# A minibinder on a Streptomycetaceae acyl carrier protein

The starting design was a 90-residue minibinder that laid two helices and a C-terminal loop against its target, an acyl carrier protein from Streptomycetaceae.

Target sequence: MRHLAGTAAQALVQRVARLLEIPEDQIDHRRPLRDLGLNSLMATQLRAELCSDWGLDVSAGRLLGPDSLHRILATIA

Starting binder sequence: MKLRKVTIKVIGYKGKKREFIALVPKSVSKKQLKKEIKILKKLYKHLLKELKRDKESDSFINFIMAATEKDIAEALYLANVNEENYSFLQ

Modelled complex:
Amino acid sequence: MRHLAGTAAQALVQRVARLLEIPEDQIDHRRPLRDLGLNSLMATQLRAELCSDWGLDVSAGRLLGPDSLHRILATIA
Amino acid sequence: MKLRKVTIKVIGYKGKKREFIALVPKSVSKKQLKKEIKILKKLYKHLLKELKRDKESDSFINFIMAATEKDIAEALYLANVNEENYSFLQ
Repeated sequence: MRHLAGTAAQALVQRVARLLEIPEDQIDHRRPLRDLGLNSLMATQLRAELCSDWGLDVSAGRLLGPDSLHRILATIA
Repeated sequence: MKLRKVTIKVIGYKGKKREFIALVPKSVSKKQLKKEIKILKKLYKHLLKELKRDKESDSFINFIMAATEKDIAEALYLANVNEENYSFLQ
């Protein structure tokens, strides 16, 4: 569980960095993804990739909602 | 670069008919544009279905779907001048 969750969280952050075209270490985990620039189409793409590559079902509402990235990552841990 | 106006029609939240405008390079063939719009309309419908399934509030669904219309209009432009984040439309 911990091993899989850590790997999935790492993948989510890496994919967000790629989609937003910013360095991974510059992602402020205290902000919602939409405030960082993630739009609805990016969220759809991210969900598809997380499902395909990791078997994870993170809802679009959670990705586009007001929760911080830190909180989103905690839900997939 | 020369642009043409394209009207996008979707069925929004609670079955409301919605129209919005995208500006698309004239260099994009009609065939390619139809393909891109079809994909984007499927994404719009899928997102709406998910928000309803997850029982999101009316205000949140309305907000996200309005933002999605803007994102679709932007994607129709960017997919044809900047392909990095929009390869799924190709």

All structures and binding outcomes here were computed from models, and none was measured.

On the binder's first interface helix, Leu40 rested on target Leu41, and Glu50 formed a salt bridge with target Arg47. On the second, Phe60 covered target Gly61 and Gly65, Ile64 met target Leu64, and Thr68 and Asp71 hydrogen-bonded to target Ser40. In the loop, Asn85 bonded to the backbone of target Leu19. Below, residues belong to the binder unless marked as the target's.

## Polar contacts at target Ser40 and Arg47

The first design carried Asp71Ser. The aspartate had lain against target Asn39 and Leu41 while hydrogen-bonding to the backbone of target Ser40. Computed binding went down sharply. Serine kept the packing but lost the hydrogen bond, probably because a short, neutral hydroxyl is a poor substitute for a carboxylate facing a backbone NH.

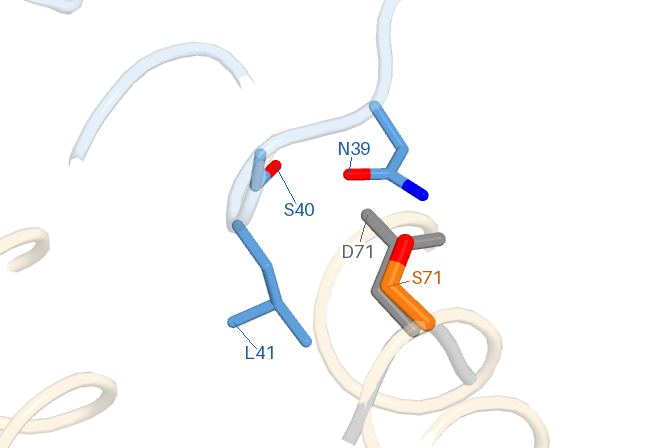
Asp71Ser beside target Asn39, Ser40 and Leu41, with the old side chain in gray, the new one in orange and target residues in blue. These views use one predicted model apiece and draw its polar contacts as dashes; the text goes by what most predictions agree on, which may be fewer bonds.

Arg53Ala removed a positive charge that sat close to another, target Arg47. The mutation was predicted to be strongly deleterious, and the variant could not be placed reliably on the target. The contacts do not explain this, but it is a caution against assuming that a residue near a like charge is dispensable.

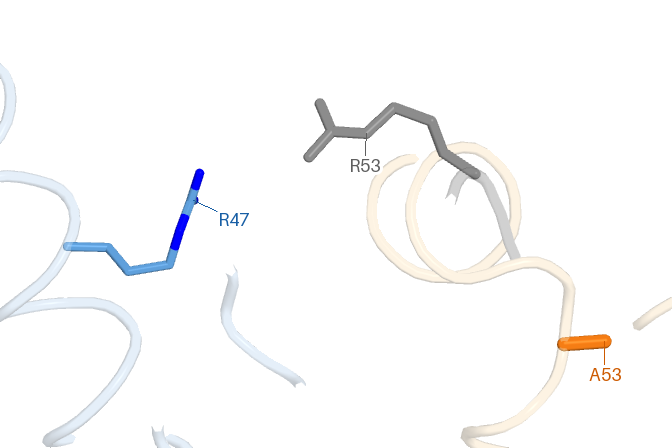
Arg53Ala near target Arg47, with the variant superimposed on the earlier pose.

## The surface around target Leu41 and Thr44

Leu43Phe enlarged a first-helix residue that only grazed target Leu41 and Thr44. The prediction was neutral, so the starting design remained the current lead. The ring settled against both residues and target Ser40, while Asp71 lost its packing on target Leu41. The gain and the loss may have canceled.

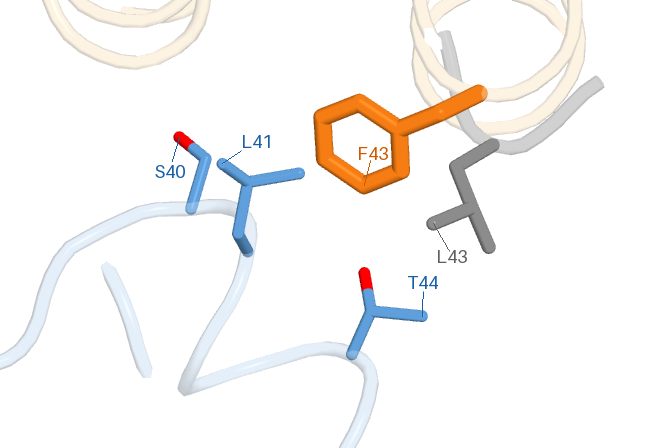
Leu43Phe with target Ser40, Leu41 and Thr44.

In the loop, Tyr86Trp replaced a ring that made glancing contact with target Asn39 and Leu41. This was expected to enhance affinity, and the design became the current lead. In a shifted pose, tryptophan lay across target Leu41, Thr44 and Gln45. Leu43 closed onto target Leu41 and Phe88 onto target Thr44 and Ala48, although Asp71 eased off target Leu41. The broad indole probably covered this partly nonpolar surface better and helped seat the loop.

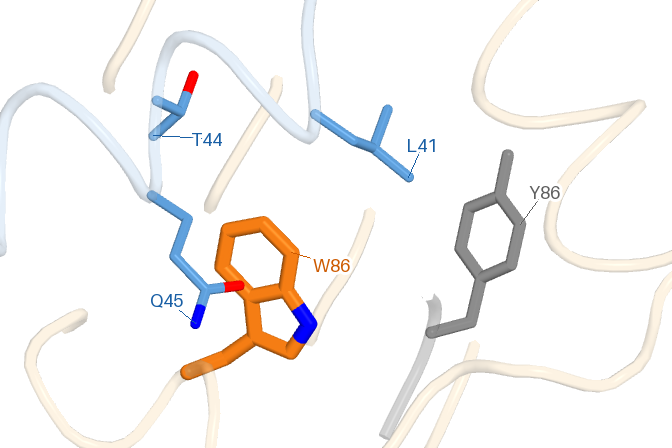
Tyr86Trp with target Leu41, Thr44 and Gln45, the old binder superimposed on the new pose.

## The helices at target Ala60 and Arg34

Leu51Gln/Asp71Tyr altered both helices. In the current lead, Leu51 rested on target Ala60, while Asp71 touched target Asn39, formed a salt bridge with target Arg34 and bonded to the backbone and side chain of target Ser40. Computed binding fell steeply, and no trustworthy pose emerged. Losing the carboxylate is a plausible cause, given the serine result, but a polar glutamine at 51 may also have contributed.

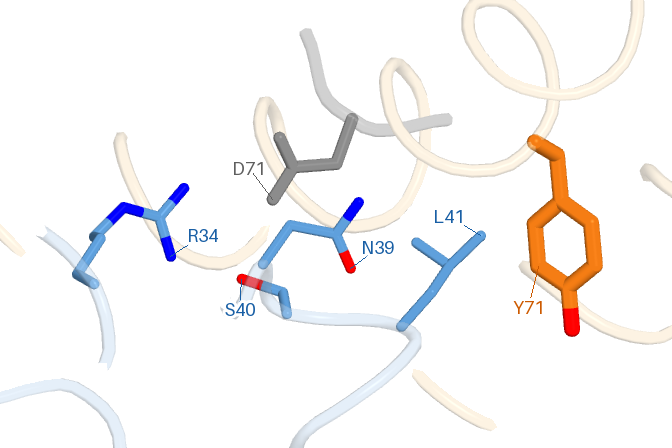
Asp71Tyr with target Arg34, Asn39, Ser40 and Leu41, the variant superimposed on the earlier pose.

Ala67Ser added a hydroxyl to a second-helix residue that just brushed target Arg34. Predicted binding hardly moved, and the mutation was not kept. Serine made the same marginal contact, suggesting that either small side chain fits here without contributing much.

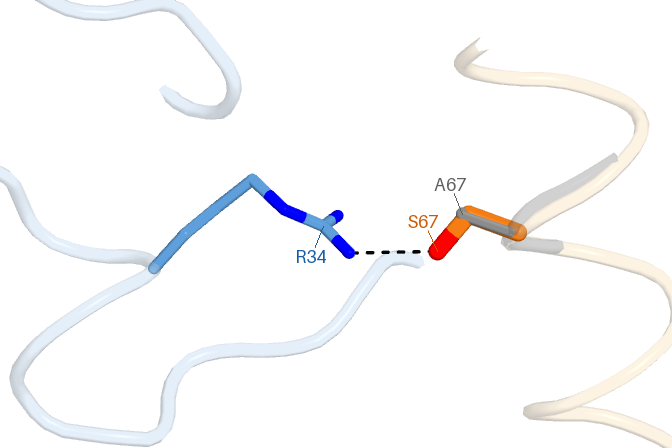
Ala67Ser next to target Arg34.

## The loop and first helix along target Leu41 to Gln45

Asn85Thr changed the neighbor of Trp86, a residue that now only skimmed target Gln45. It was expected to hurt binding badly. Threonine found no lasting contact, Trp86 came away from target Thr44 and Gln45, and Phe88 left target Thr44. Asparagine can adopt backbone conformations that β-branched threonine disfavors, so it may have been shaping the loop for its neighbors.

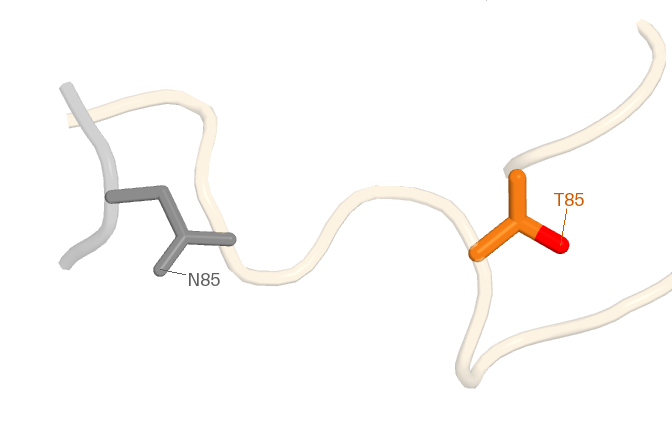
Asn85Thr, with the old binder superimposed on the new pose and no target residue near enough to draw.

Leu43Tyr put a phenol in place of the leucine, by now in full contact with target Leu41 and Thr44. A large drop in affinity was predicted. Tyrosine kept both contacts, but Trp86 lost its packing on target Leu41, Thr44 and Gln45. The rings may have competed for one surface. Phenylalanine had been tolerated before Trp86 arrived, so either that new neighbor or the extra hydroxyl could account for the difference.

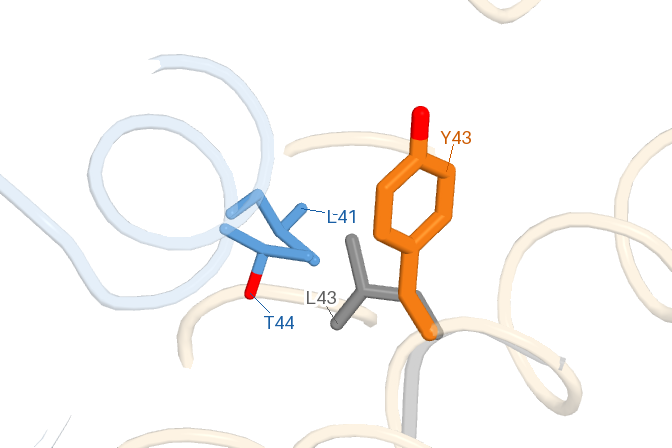
Leu43Tyr against target Leu41 and Thr44.

Glu36Asn/Leu43Val shortened the same leucine and neutralized a first-helix glutamate with no persistent target contact. The pair was predicted to be beneficial and joined Trp86 in the current lead. Asn36 stayed clear of the target, and Val43 still touched target Leu41 and Thr44. Leu47 moved from target Leu64 to target Thr44, which Trp86 and Phe88 no longer packed against. Asp54 gained a salt bridge with target Arg47 and a hydrogen bond to the backbone of target Ala60. A compact valine may have let the helix settle, though neither mutation was tested alone.

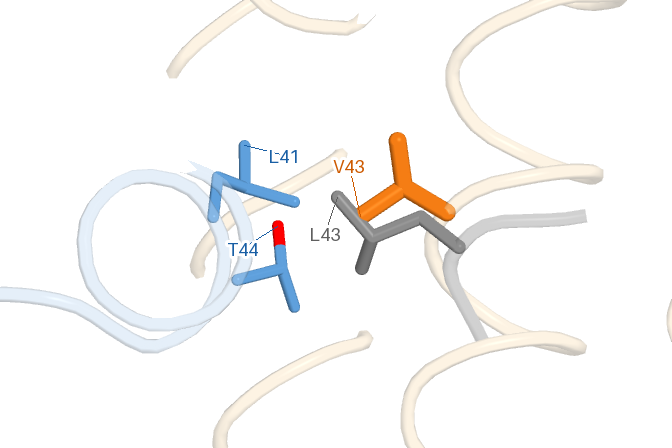
Leu43Val against target Leu41 and Thr44.

## The helices from target Arg34 to Ala60

Leu51Arg introduced a long, charged side chain where leucine lightly touched target Ala60. The model predicted a strongly deleterious effect. Arginine found no stable partner. Although Trp86 and Phe88 regained packing on target Thr44, Leu47 lost it, Asn85 left target Gln45, and Asp54 lost its backbone hydrogen bond. A positive charge probably suits this spot poorly, beside a methyl group and a target arginine.

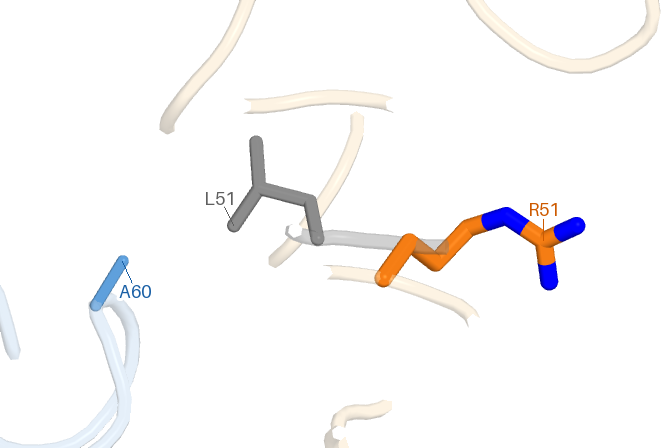
Leu51Arg near target Ala60.

Asp71Tyr/Ile72Phe placed adjacent aromatics on the second helix. Asp71 had been bonded to target Arg34 and Ser40, and Ile72 lay at the fringe of target Leu41. Computed binding dropped heavily, leaving no dependable model of the complex. The phenylalanine's share is unknown, but the result fit the earlier replacements of Asp71, which likewise removed the carboxylate.

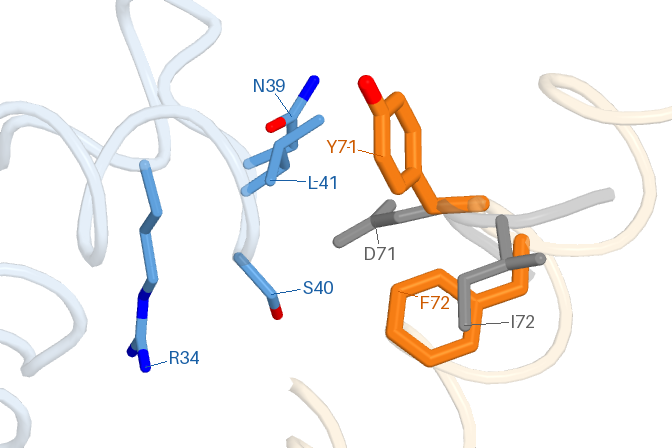
Asp71Tyr/Ile72Phe with target Arg34, Asn39, Ser40 and Leu41.

## Target Arg47 and the neighboring loop contacts

Glu50Trp/Arg53Tyr exchanged two charges for rings. Glu50 had lain along target Arg47 and formed a salt bridge with it, with Arg53 close by. The design was expected to reduce affinity greatly, and its placement was uncertain. Added bulk, the lost salt bridge or the removal of Arg53 could each be responsible.

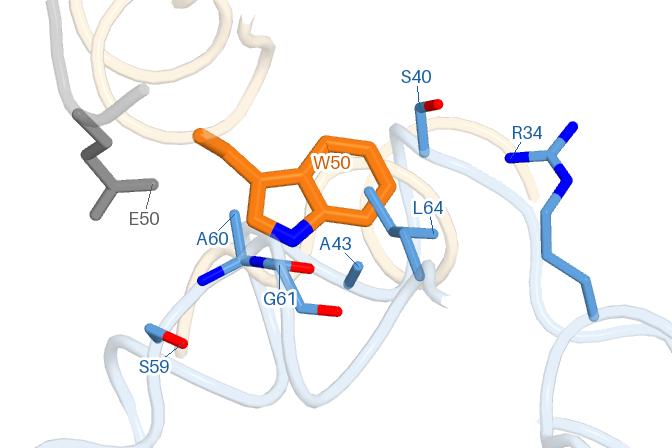
Glu50Trp with target residues including Ser59, Ala60, Gly61 and Leu64, the variant superimposed on the earlier pose.

Asp54Lys/Phe88Leu reversed the charge that engaged target Arg47 and the Ala60 backbone, and trimmed the ring resting on target Ala48. Computed binding went down, and the current lead stood. Lys54 and Arg53 paired with target Asp57, and Leu88 touched target Ala48, Glu49 and Ser52. However, Glu50 also came near target Asp57, Phe60 left target Leu64, and Trp86 lost a hydrogen bond to the backbone of target Leu41. The new contacts apparently did not repay those given up, though the two mutations cannot be separated.

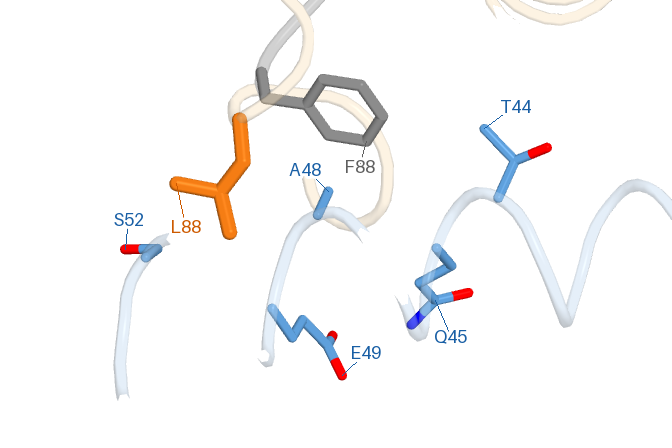
Phe88Leu with target Thr44, Gln45, Ala48, Glu49 and Ser52.

Glu50Asp/Trp86Val shortened the acid paired with target Arg47 and replaced the indole, which lay on target Leu41 and Gln45 and hydrogen-bonded to target Thr44 and the Leu41 backbone. This combination was expected to hurt considerably. Asp50 kept the salt bridge, but Val86 made no consistent contact, and Asp54 lost both its partners. The missing indole is a likely cause, although the shorter acid may have added to the loss.

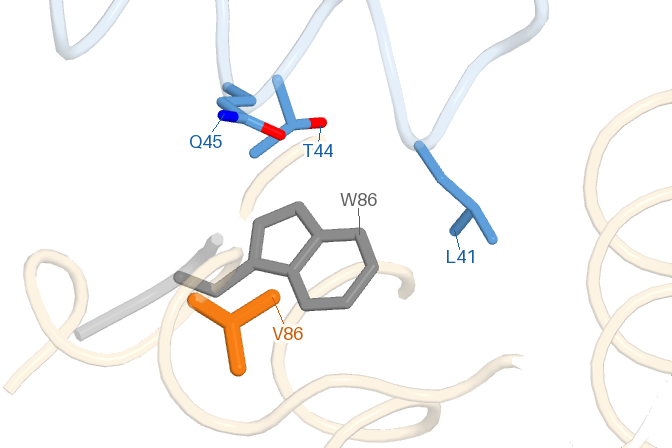
Trp86Val with target Leu41, Thr44 and Gln45.

Glu50Leu, on its own, removed the glutamate's salt bridge with target Arg47. It was predicted to be neutral and was not carried forward. Leucine nestled against target Arg47 and Ala60, and Arg53 paired with target Asp57, while Asp54 again lost its bonds. Nonpolar packing and the new charge pair apparently compensated.

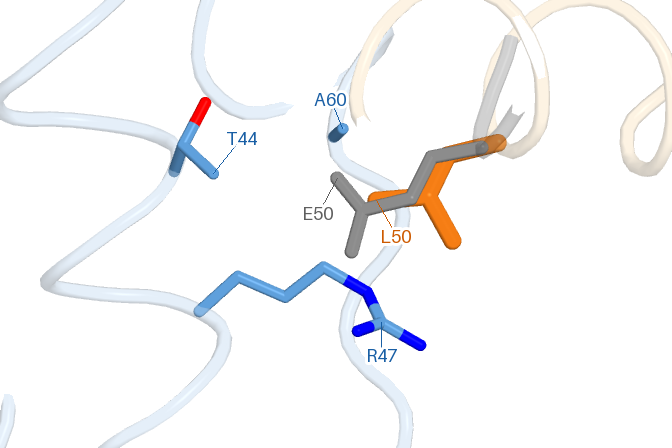
Glu50Leu with target Thr44, Arg47 and Ala60.

Leu51Val shortened the side chain at the edge of target Ala60. Computed binding was essentially unchanged, as was the current lead. Valine kept the faint contact. Phe60 traded target Gly65 for target Ala60 and Trp86 gained packing on target Thr44, while Leu40 and Leu47 loosened. Set beside the arginine result, this suggests that nonpolar character mattered more than exact size.

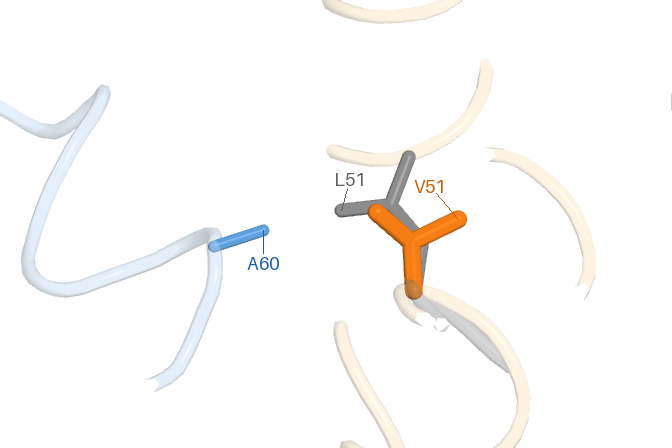
Leu51Val near target Ala60.

## The complete interface

The best design carried Glu36Asn/Leu43Val/Tyr86Trp. It was predicted to bind far better than the starting design, with a confidently modeled interface.

Final binder sequence: MKLRKVTIKVIGYKGKKREFIALVPKSVSKKQLKKNIKILKKVYKHLLKELKRDKESDSFINFIMAATEKDIAEALYLANVNEENWSFLQ

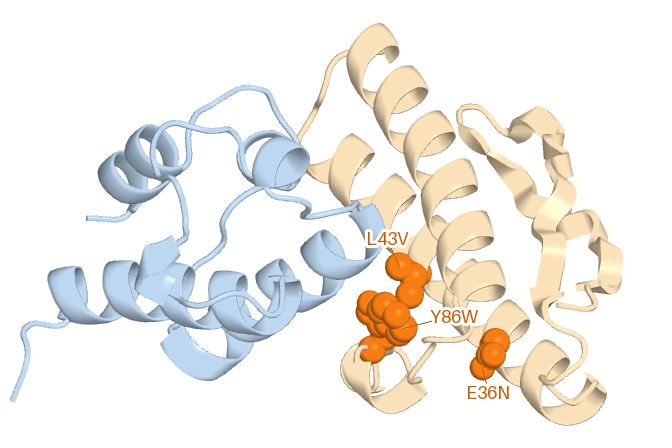
The final complex, with the target in pale blue, the binder in pale orange and the mutated side chains as orange spheres.

The predictions favor an aspartate at 71 to engage target Arg34 and Ser40, with Thr68 bonding alongside. Over target Leu41, Thr44 and Gln45, they favor tryptophan at 86, which both packs and hydrogen-bonds, with asparagine at 85 and a compact aliphatic residue at 43, where valine was tested only with Asn36. Leu40, Leu47 and Phe88 extend that cover, while Phe60 and Ile64, never varied, cover target Gly61, Leu64 and Gly65.

Near target Arg47 and Ala60, the models favor Asp54, accept glutamate or leucine at 50 and leucine or valine at 51, and prefer Arg53 for reasons that remain unclear. They argue against removing the carboxylate at 71, placing tyrosine at 43 beside Trp86, or putting threonine at 85 or arginine at 51. Shrinking 86, reversing the charge at 54 and adding rings at 50 and 53 were also disfavored, though only in paired mutations.